The target is the lipoate-binding glycine cleavage system H protein of Levilactobacillus.

Target sequence: MIDRLETSADALWLTPQAPGIVRLGFADNGRELVGPVKHLTWQTQTGRVNLGDPFLMVEGTKETIVLRFPLAGRIKQINPDLVAHPEWLDTHNDARDWMVDLDDE

Starting nanobody, numbered sequentially along the chain: EVQLVESGGGLVQAGGSLGLSCSASGLISRNDQLGWYRQAPGKQREFVARIIGDSYMKYADTVKGRFTISRDNAKNTVYLQMNSLKPEDTAVYYCSSLTLSYDRYWGQGTLVTVSS

All structures and statements about binding here come from computation, not from measurement.

The first mutant, N31S, alters a CDR1 asparagine of the nanobody that hydrogen-bonds to the backbone of target A9. The swap is predicted to diminish binding sharply, and the starting design remains the parent. No reliable complex is modelled. Serine is also polar, but may be too short to reach the same backbone.

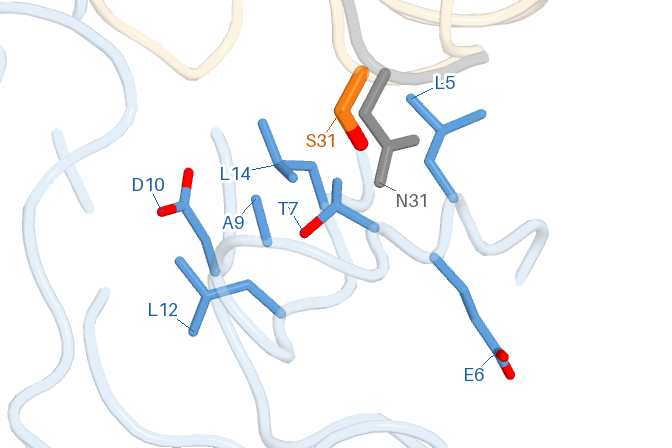
N31S near target A9, D10 and L12, with the old side chain gray, the new one orange and target residues blue. Throughout, dashed lines are the polar contacts of just the one model drawn; a bond that most other predictions lack is treated as absent in the text.

N31S/I52V/Y56F adds two CDR2 swaps. Binder I52 rests against target L14, while Y56 contacts target P16, V22 and D104 and hydrogen-bonds to D104. This mutant ranks far worse than the parent and has no dependable placement. Phenylalanine lacks the tyrosine hydroxyl, but N31S alone could account for the result.

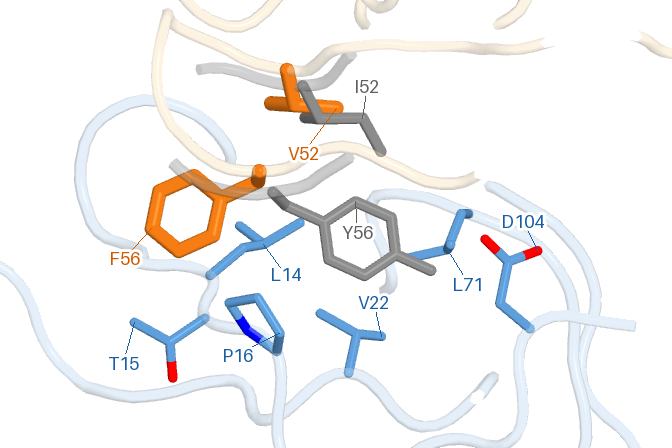
Y56F and I52V, overlaid on the parent's pose, near target L14, P16, V22 and D104.

S55L/Y56D/Y102A changes Y56 along with S55, which hydrogen-bonds to the backbone of target L14, and CDR3 residue Y102, which touches target L5, L51 and G52 and bonds to the F69 backbone. The combination is predicted to be strongly deleterious. Its binding mode is uncertain, although replacing a ring with a carboxylate beside target D104 is a plausible liability.

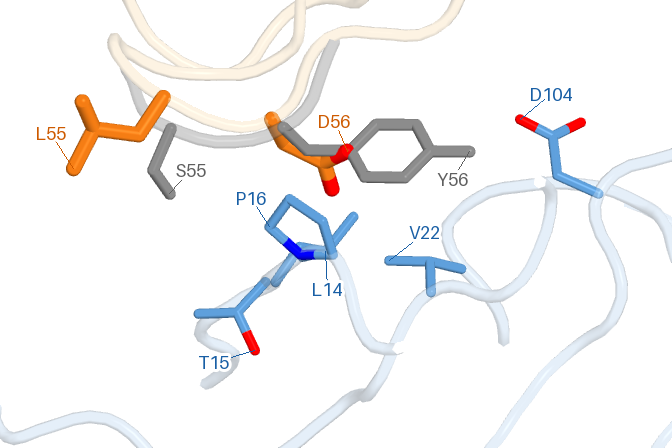
Y56D and S55L, overlaid on the parent's pose, near target L14, P16 and D104.

In N31W/R50H/Y56N, the swaps at N31 and Y56 accompany one at CDR2 residue R50, the salt-bridge partner of target D104. Predicted binding falls steeply, and the model settles on no convincing arrangement. Histidine is shorter than arginine and mostly uncharged, and asparagine offers little nonpolar surface, but these effects cannot be separated from that of the bulky tryptophan.

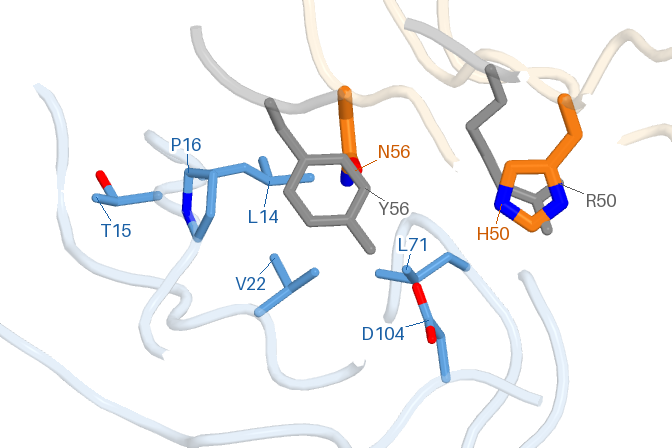
Y56N and R50H near target P16, V22 and D104.

S55L on its own replaces the serine bonded to the target L14 backbone. It is predicted to be neutral, and the parent is retained. The leucine only grazes target L14, T15 and P16. Elsewhere, binder I52 gains contact with target L71, and binder Q33 loses its hydrogen bond to the target P70 backbone. The serine's bond thus seems dispensable, making S55L an unlikely sole cause of the S55L/Y56D/Y102A result.

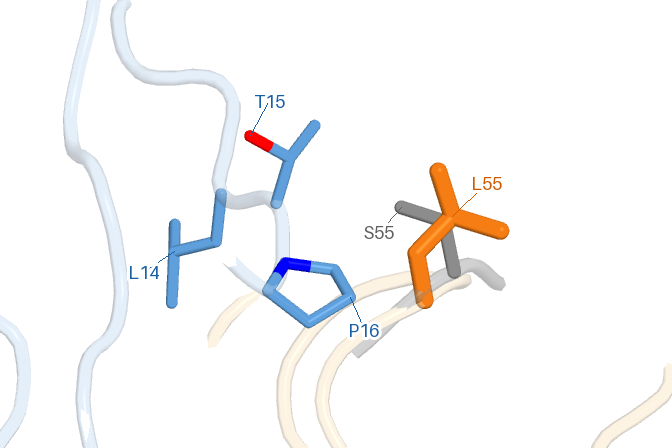
S55L beside target L14, T15 and P16.

N31I puts a branched hydrocarbon in place of the amide that bonds to the target A9 backbone. The mutant ranks far worse, with no trustworthy model of the complex. Together with N31S, this suggests that both reach and hydrogen bonding matter here.

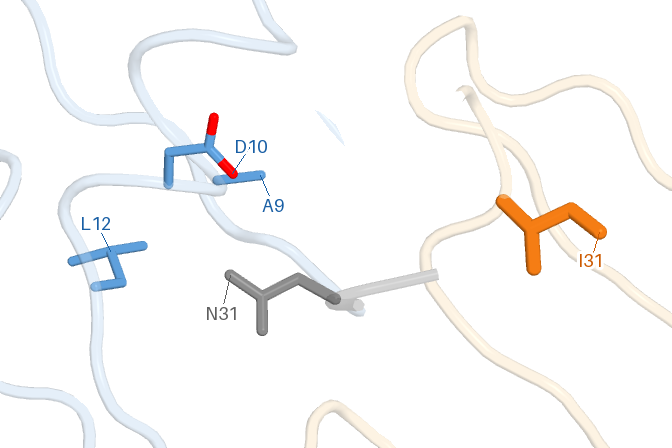
N31I, overlaid on the parent's pose, near target A9, D10 and L12.

Y56D/L98F/Y102N alters both tyrosines already described and CDR3 residue L98, which leans against target L51. These swaps are predicted to diminish binding greatly and leave the docking unresolved. An aspartate near target D104 is again a suspect, though either CDR3 swap could contribute.

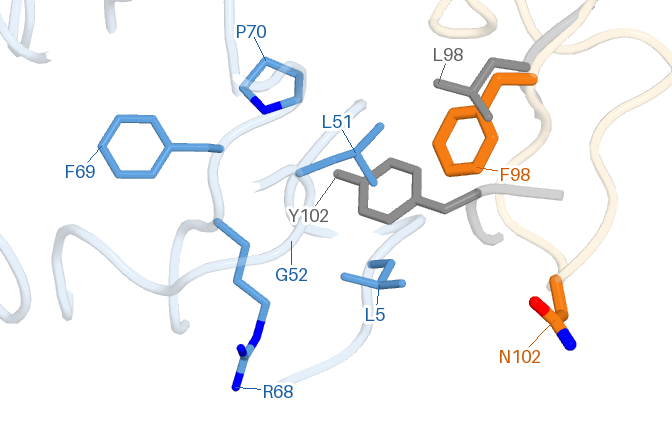
Y102N and L98F, overlaid on the parent's pose, near target L5, L51, G52 and F69.

S55R/K58M changes the serine next to target L14 and CDR2 residue K58, which touches target D104 and hydrogen-bonds to its backbone. The pair is predicted to be highly deleterious, and no firm placement emerges. Methionine removes a positive charge from beside the target's acidic D104 and E105, which may be costly, but the arginine is not tested separately.

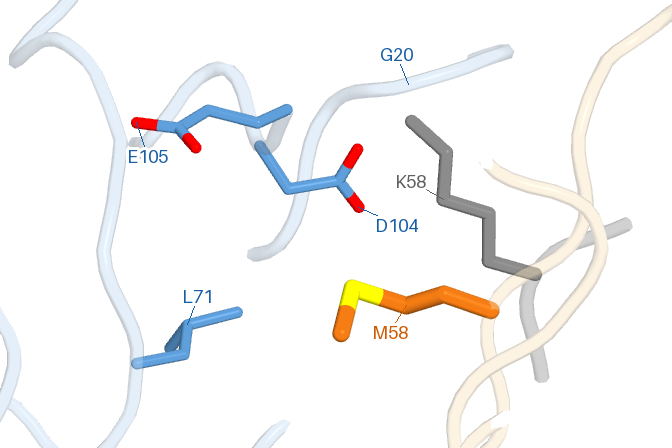
K58M near target D104 and E105.

I52M/Y102G replaces the isoleucine on target L14 and strips away the tyrosine ring lying against target L5, L51 and G52. This mutant ranks far better and becomes the parent. M52 reaches target L14, P70 and L71, whereas G102 makes no lasting contact. In CDR1, S29 and N31 gain hydrogen bonds to target E6, and N31 also bonds to target D10, although Q33 loses its bond to the target P70 backbone. Fuller nonpolar packing by methionine or freer settling of the loops without the tyrosine could each explain the gain.

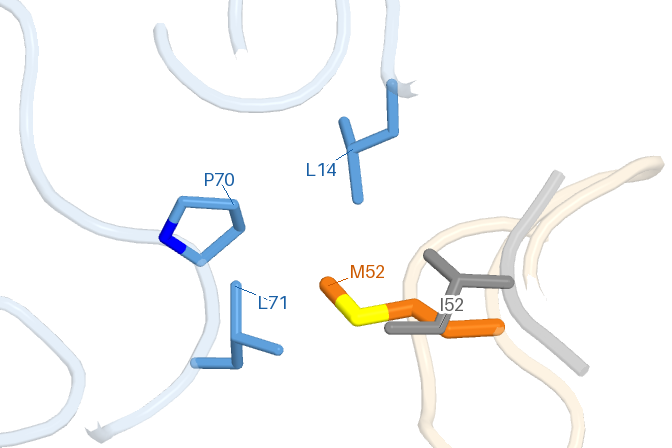
I52M beside target L14, P70 and L71.

S55I/L100F changes S55 near target L14 and CDR3 residue L100, which now nestles among target L5, E6, A9 and P70. A large loss of binding is predicted, with no credible pose. The phenyl ring may be too large for that site, or the branched isoleucine may disturb CDR2.

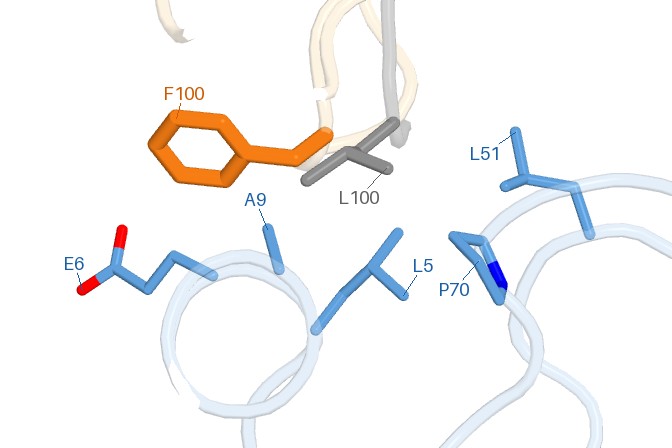
L100F among target L5, E6, A9, L51 and P70.

R50T/Y56M replaces the arginine paired with target D104 and the tyrosine spanning target P16, V22 and D104. The mutant ranks far below the parent, and its orientation is poorly defined. Threonine cannot form the salt bridge and methionine lacks the hydroxyl, so weaker anchoring at D104 is a likely reason.

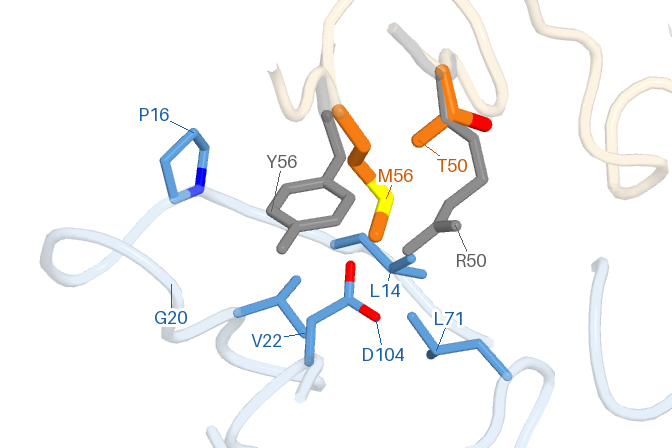
Y56M and R50T, overlaid on the parent's pose, near target P16, V22 and D104.

M52V shortens the side chain that touches target L14, P70 and L71. The swap is predicted to boost binding and is carried into the new parent. Valine keeps only the L14 contact, and binder D32 now sits close to the similarly charged target E6. These contacts do not explain the improvement, but methionine's extra reach appears unnecessary.

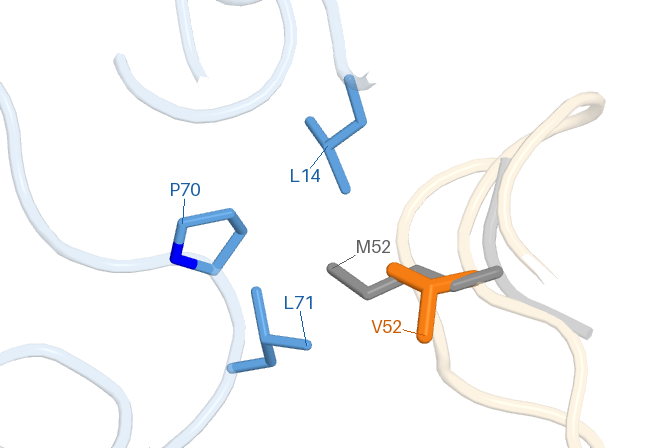
M52V near target L14, P70 and L71.

S29R/L98W enlarges the serine bonded to target E6 and the leucine against target L51. The result ranks far worse. R29 forms a salt bridge with E6, but W98 finds no stable contact. Binder N31 trades its bonds to target E6 and D10 for one to the A9 backbone, and binder D32 is no longer near E6. The new salt bridge may be outweighed by the lost L51 packing and the rearranged CDR1.

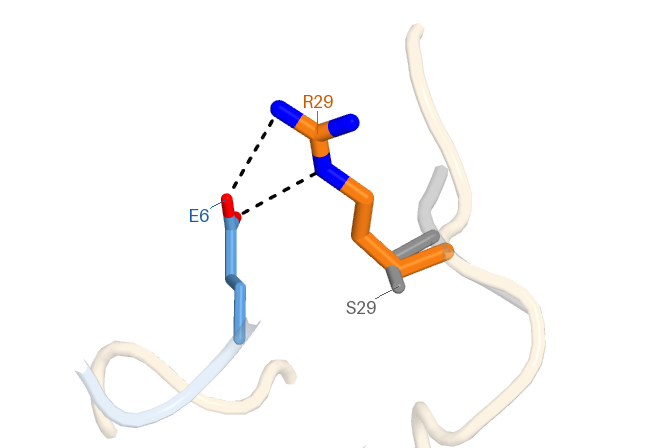
S29R beside target E6.

V52I/T99S/L100F alters the valine on target L14, a CDR3 threonine that skims target L51, and the leucine among target L5, E6, A9 and P70. Together the swaps are predicted to be strongly deleterious. I52 adds target L71, S99 remains marginal, and F100 spreads across target L5, S8, A9, L51, R68, F69 and P70. Binder N31 gains a bond to the target A9 backbone, but S29 and N31 release target E6, and binder R30 loses a salt bridge with target D10. The ring may gain its wider footprint by displacing CDR1, although no mutant isolates it.

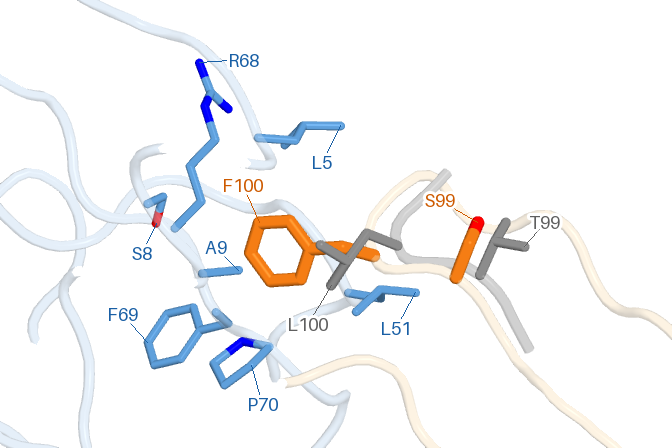
L100F and T99S near target L5, A9, L51, F69 and P70.

S29K/D32Y/L100I changes the serine bonded to target E6, the aspartate close to that same glutamate, and the leucine among target L5, E6, A9 and P70. The combination is predicted to be beneficial and becomes the parent. Y32 hydrogen-bonds to E6 and lies against E6 and A9, I100 keeps the leucine's partners, and K29 just brushes A9. Binder R30 exchanges its target D10 salt bridge for contact with target W13, while N31 leaves E6 and D10 for bonds to the target backbone at S8 and A9. Replacing a repulsive charge with a hydrogen-bond donor is an attractive explanation, but the credit belongs to the set.

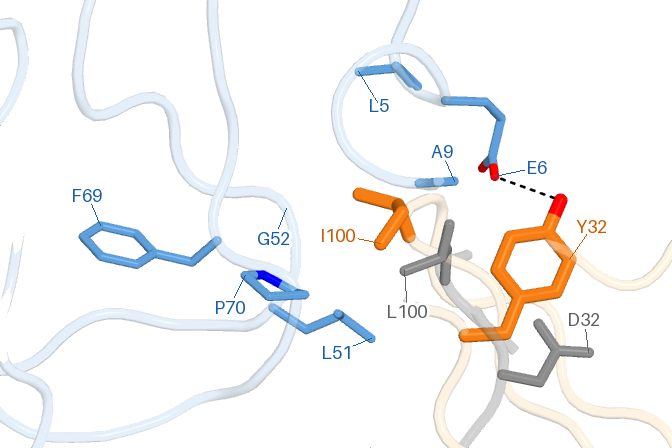
L100I and D32Y near target L5, E6, A9 and P70.

V52T/I100L/S101V alters the valine on target L14, the isoleucine just introduced, and CDR3 residue S101, which touches target L5 and makes side-chain and backbone hydrogen bonds with target E6. This mutant is predicted to diminish binding substantially. T52 still meets L14, but L100 retains only L5, and V101 has just glancing contact with target L5 and L51. Binder R30 leaves target W13 and N31 loses backbone bonds at target S8 and A9, while K29 gains contact with E6 and K58 a bond to the target D104 backbone. Since leucine served at position 100 in earlier parents, the missing serine hydroxyl is a reasonable, unproven suspect.

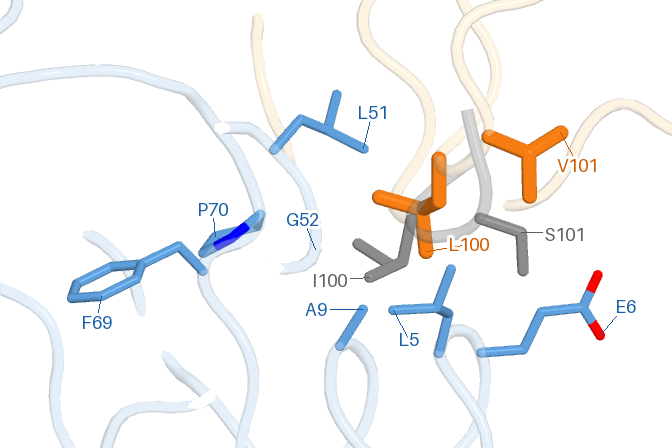
I100L and S101V near target L5, E6, A9 and L51.

N31L replaces an asparagine that now rests on target A9 and hydrogen-bonds to the backbone of target S8, A9 and L12. It ranks worse than the parent. Leucine makes nonpolar contacts with target A9, L14 and P70. Binder R30 leaves target W13 to bond with the A9 and L12 backbone, K58 bonds to the target D104 backbone, and Y32 loses its hold on target E6. The substitute bonds from R30 may explain why this loss is milder than those of N31S and N31I, though the parent also differs.

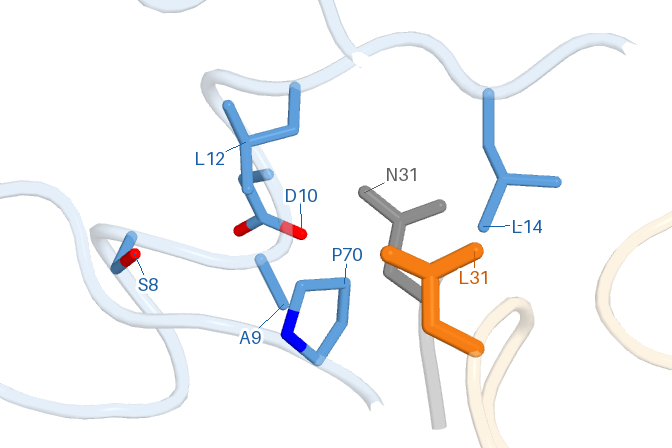
N31L near target S8, A9, L12, L14 and P70.

V52Q/S55Y/Y56L changes CDR2 at V52, on target L14; S55, now against target P16; and Y56, which covers target P16, V22, L71 and D104 and bonds to D104. The predicted effect is severely deleterious, and the complex cannot be modelled with assurance. A polar glutamine beside L14, added bulk at position 55 and loss of the Y56 ring and hydroxyl may all contribute.

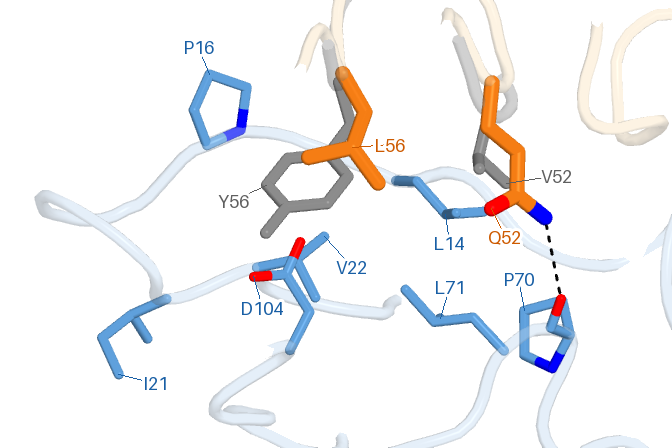
Y56L and V52Q near target L14, P16, V22, L71 and D104.

K29F/R50Y/G102I replaces the arginine paired with target D104, as well as K29 and G102, which have only faint contact with target A9 and L51, respectively. The mutant ranks far worse and yields no reliable binding mode. Tyrosine cannot supply the salt bridge, and the other swaps may crowd their loops.

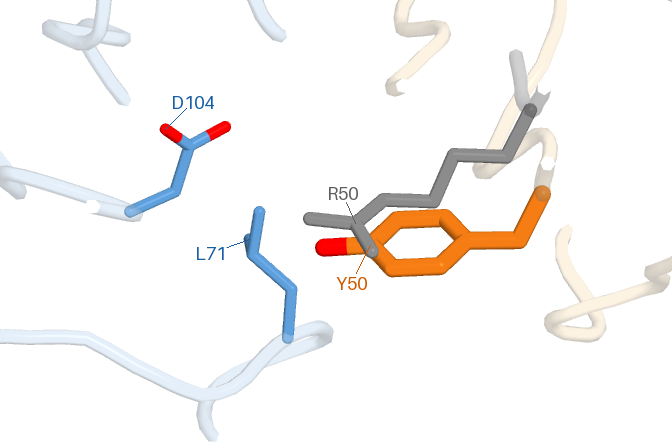
R50Y near target L71 and D104.

The best design overall is the parent obtained with S29K/D32Y/L100I. It differs from the start by S29K/D32Y/I52V/L100I/Y102G, ranks far better, and has a confidently predicted interface.

Final nanobody: EVQLVESGGGLVQAGGSLGLSCSASGLIKRNYQLGWYRQAPGKQREFVARIVGDSYMKYADTVKGRFTISRDNAKNTVYLQMNSLKPEDTAVYYCSSLTISGDRYWGQGTLVTVSS

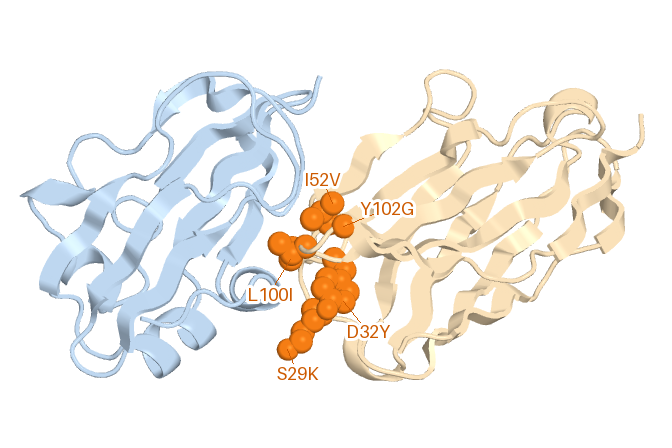
The final complex, with the target pale blue, the binder pale orange and side chains that differ from the start as orange spheres.

Along the target's S8–L12 stretch, the predictions favor an asparagine at binder position 31 to hydrogen-bond with the backbone; serine, isoleucine and leucine each rank worse. Target E6 appears best served by hydrogen-bond donors, Y32 and S101, rather than a nearby aspartate. Binder R30 against target W13 and Q33 bonded to the target P70 backbone complete the CDR1 contacts.

On the target's nonpolar surface, the predictions favor modest aliphatic side chains: V52 on target L14, L98 on target L51, and isoleucine or leucine at position 100 among target L5, A9 and P70. Glycine at position 102 is compatible with the best ranks. At the acidic end of the target, they favor positive R50 and K58 facing D104, with K58 also reaching E105, and a tyrosine at position 56 that both covers target P16, V22 and L71 and bonds to D104.

The changes to avoid are replacing N31, removing the partners of target D104, placing acidic groups near target E6 or D104, and putting aromatic rings at binder positions 98 and 100. Apart from N31, these cautions rest on combined swaps, so they are less certain for any single position.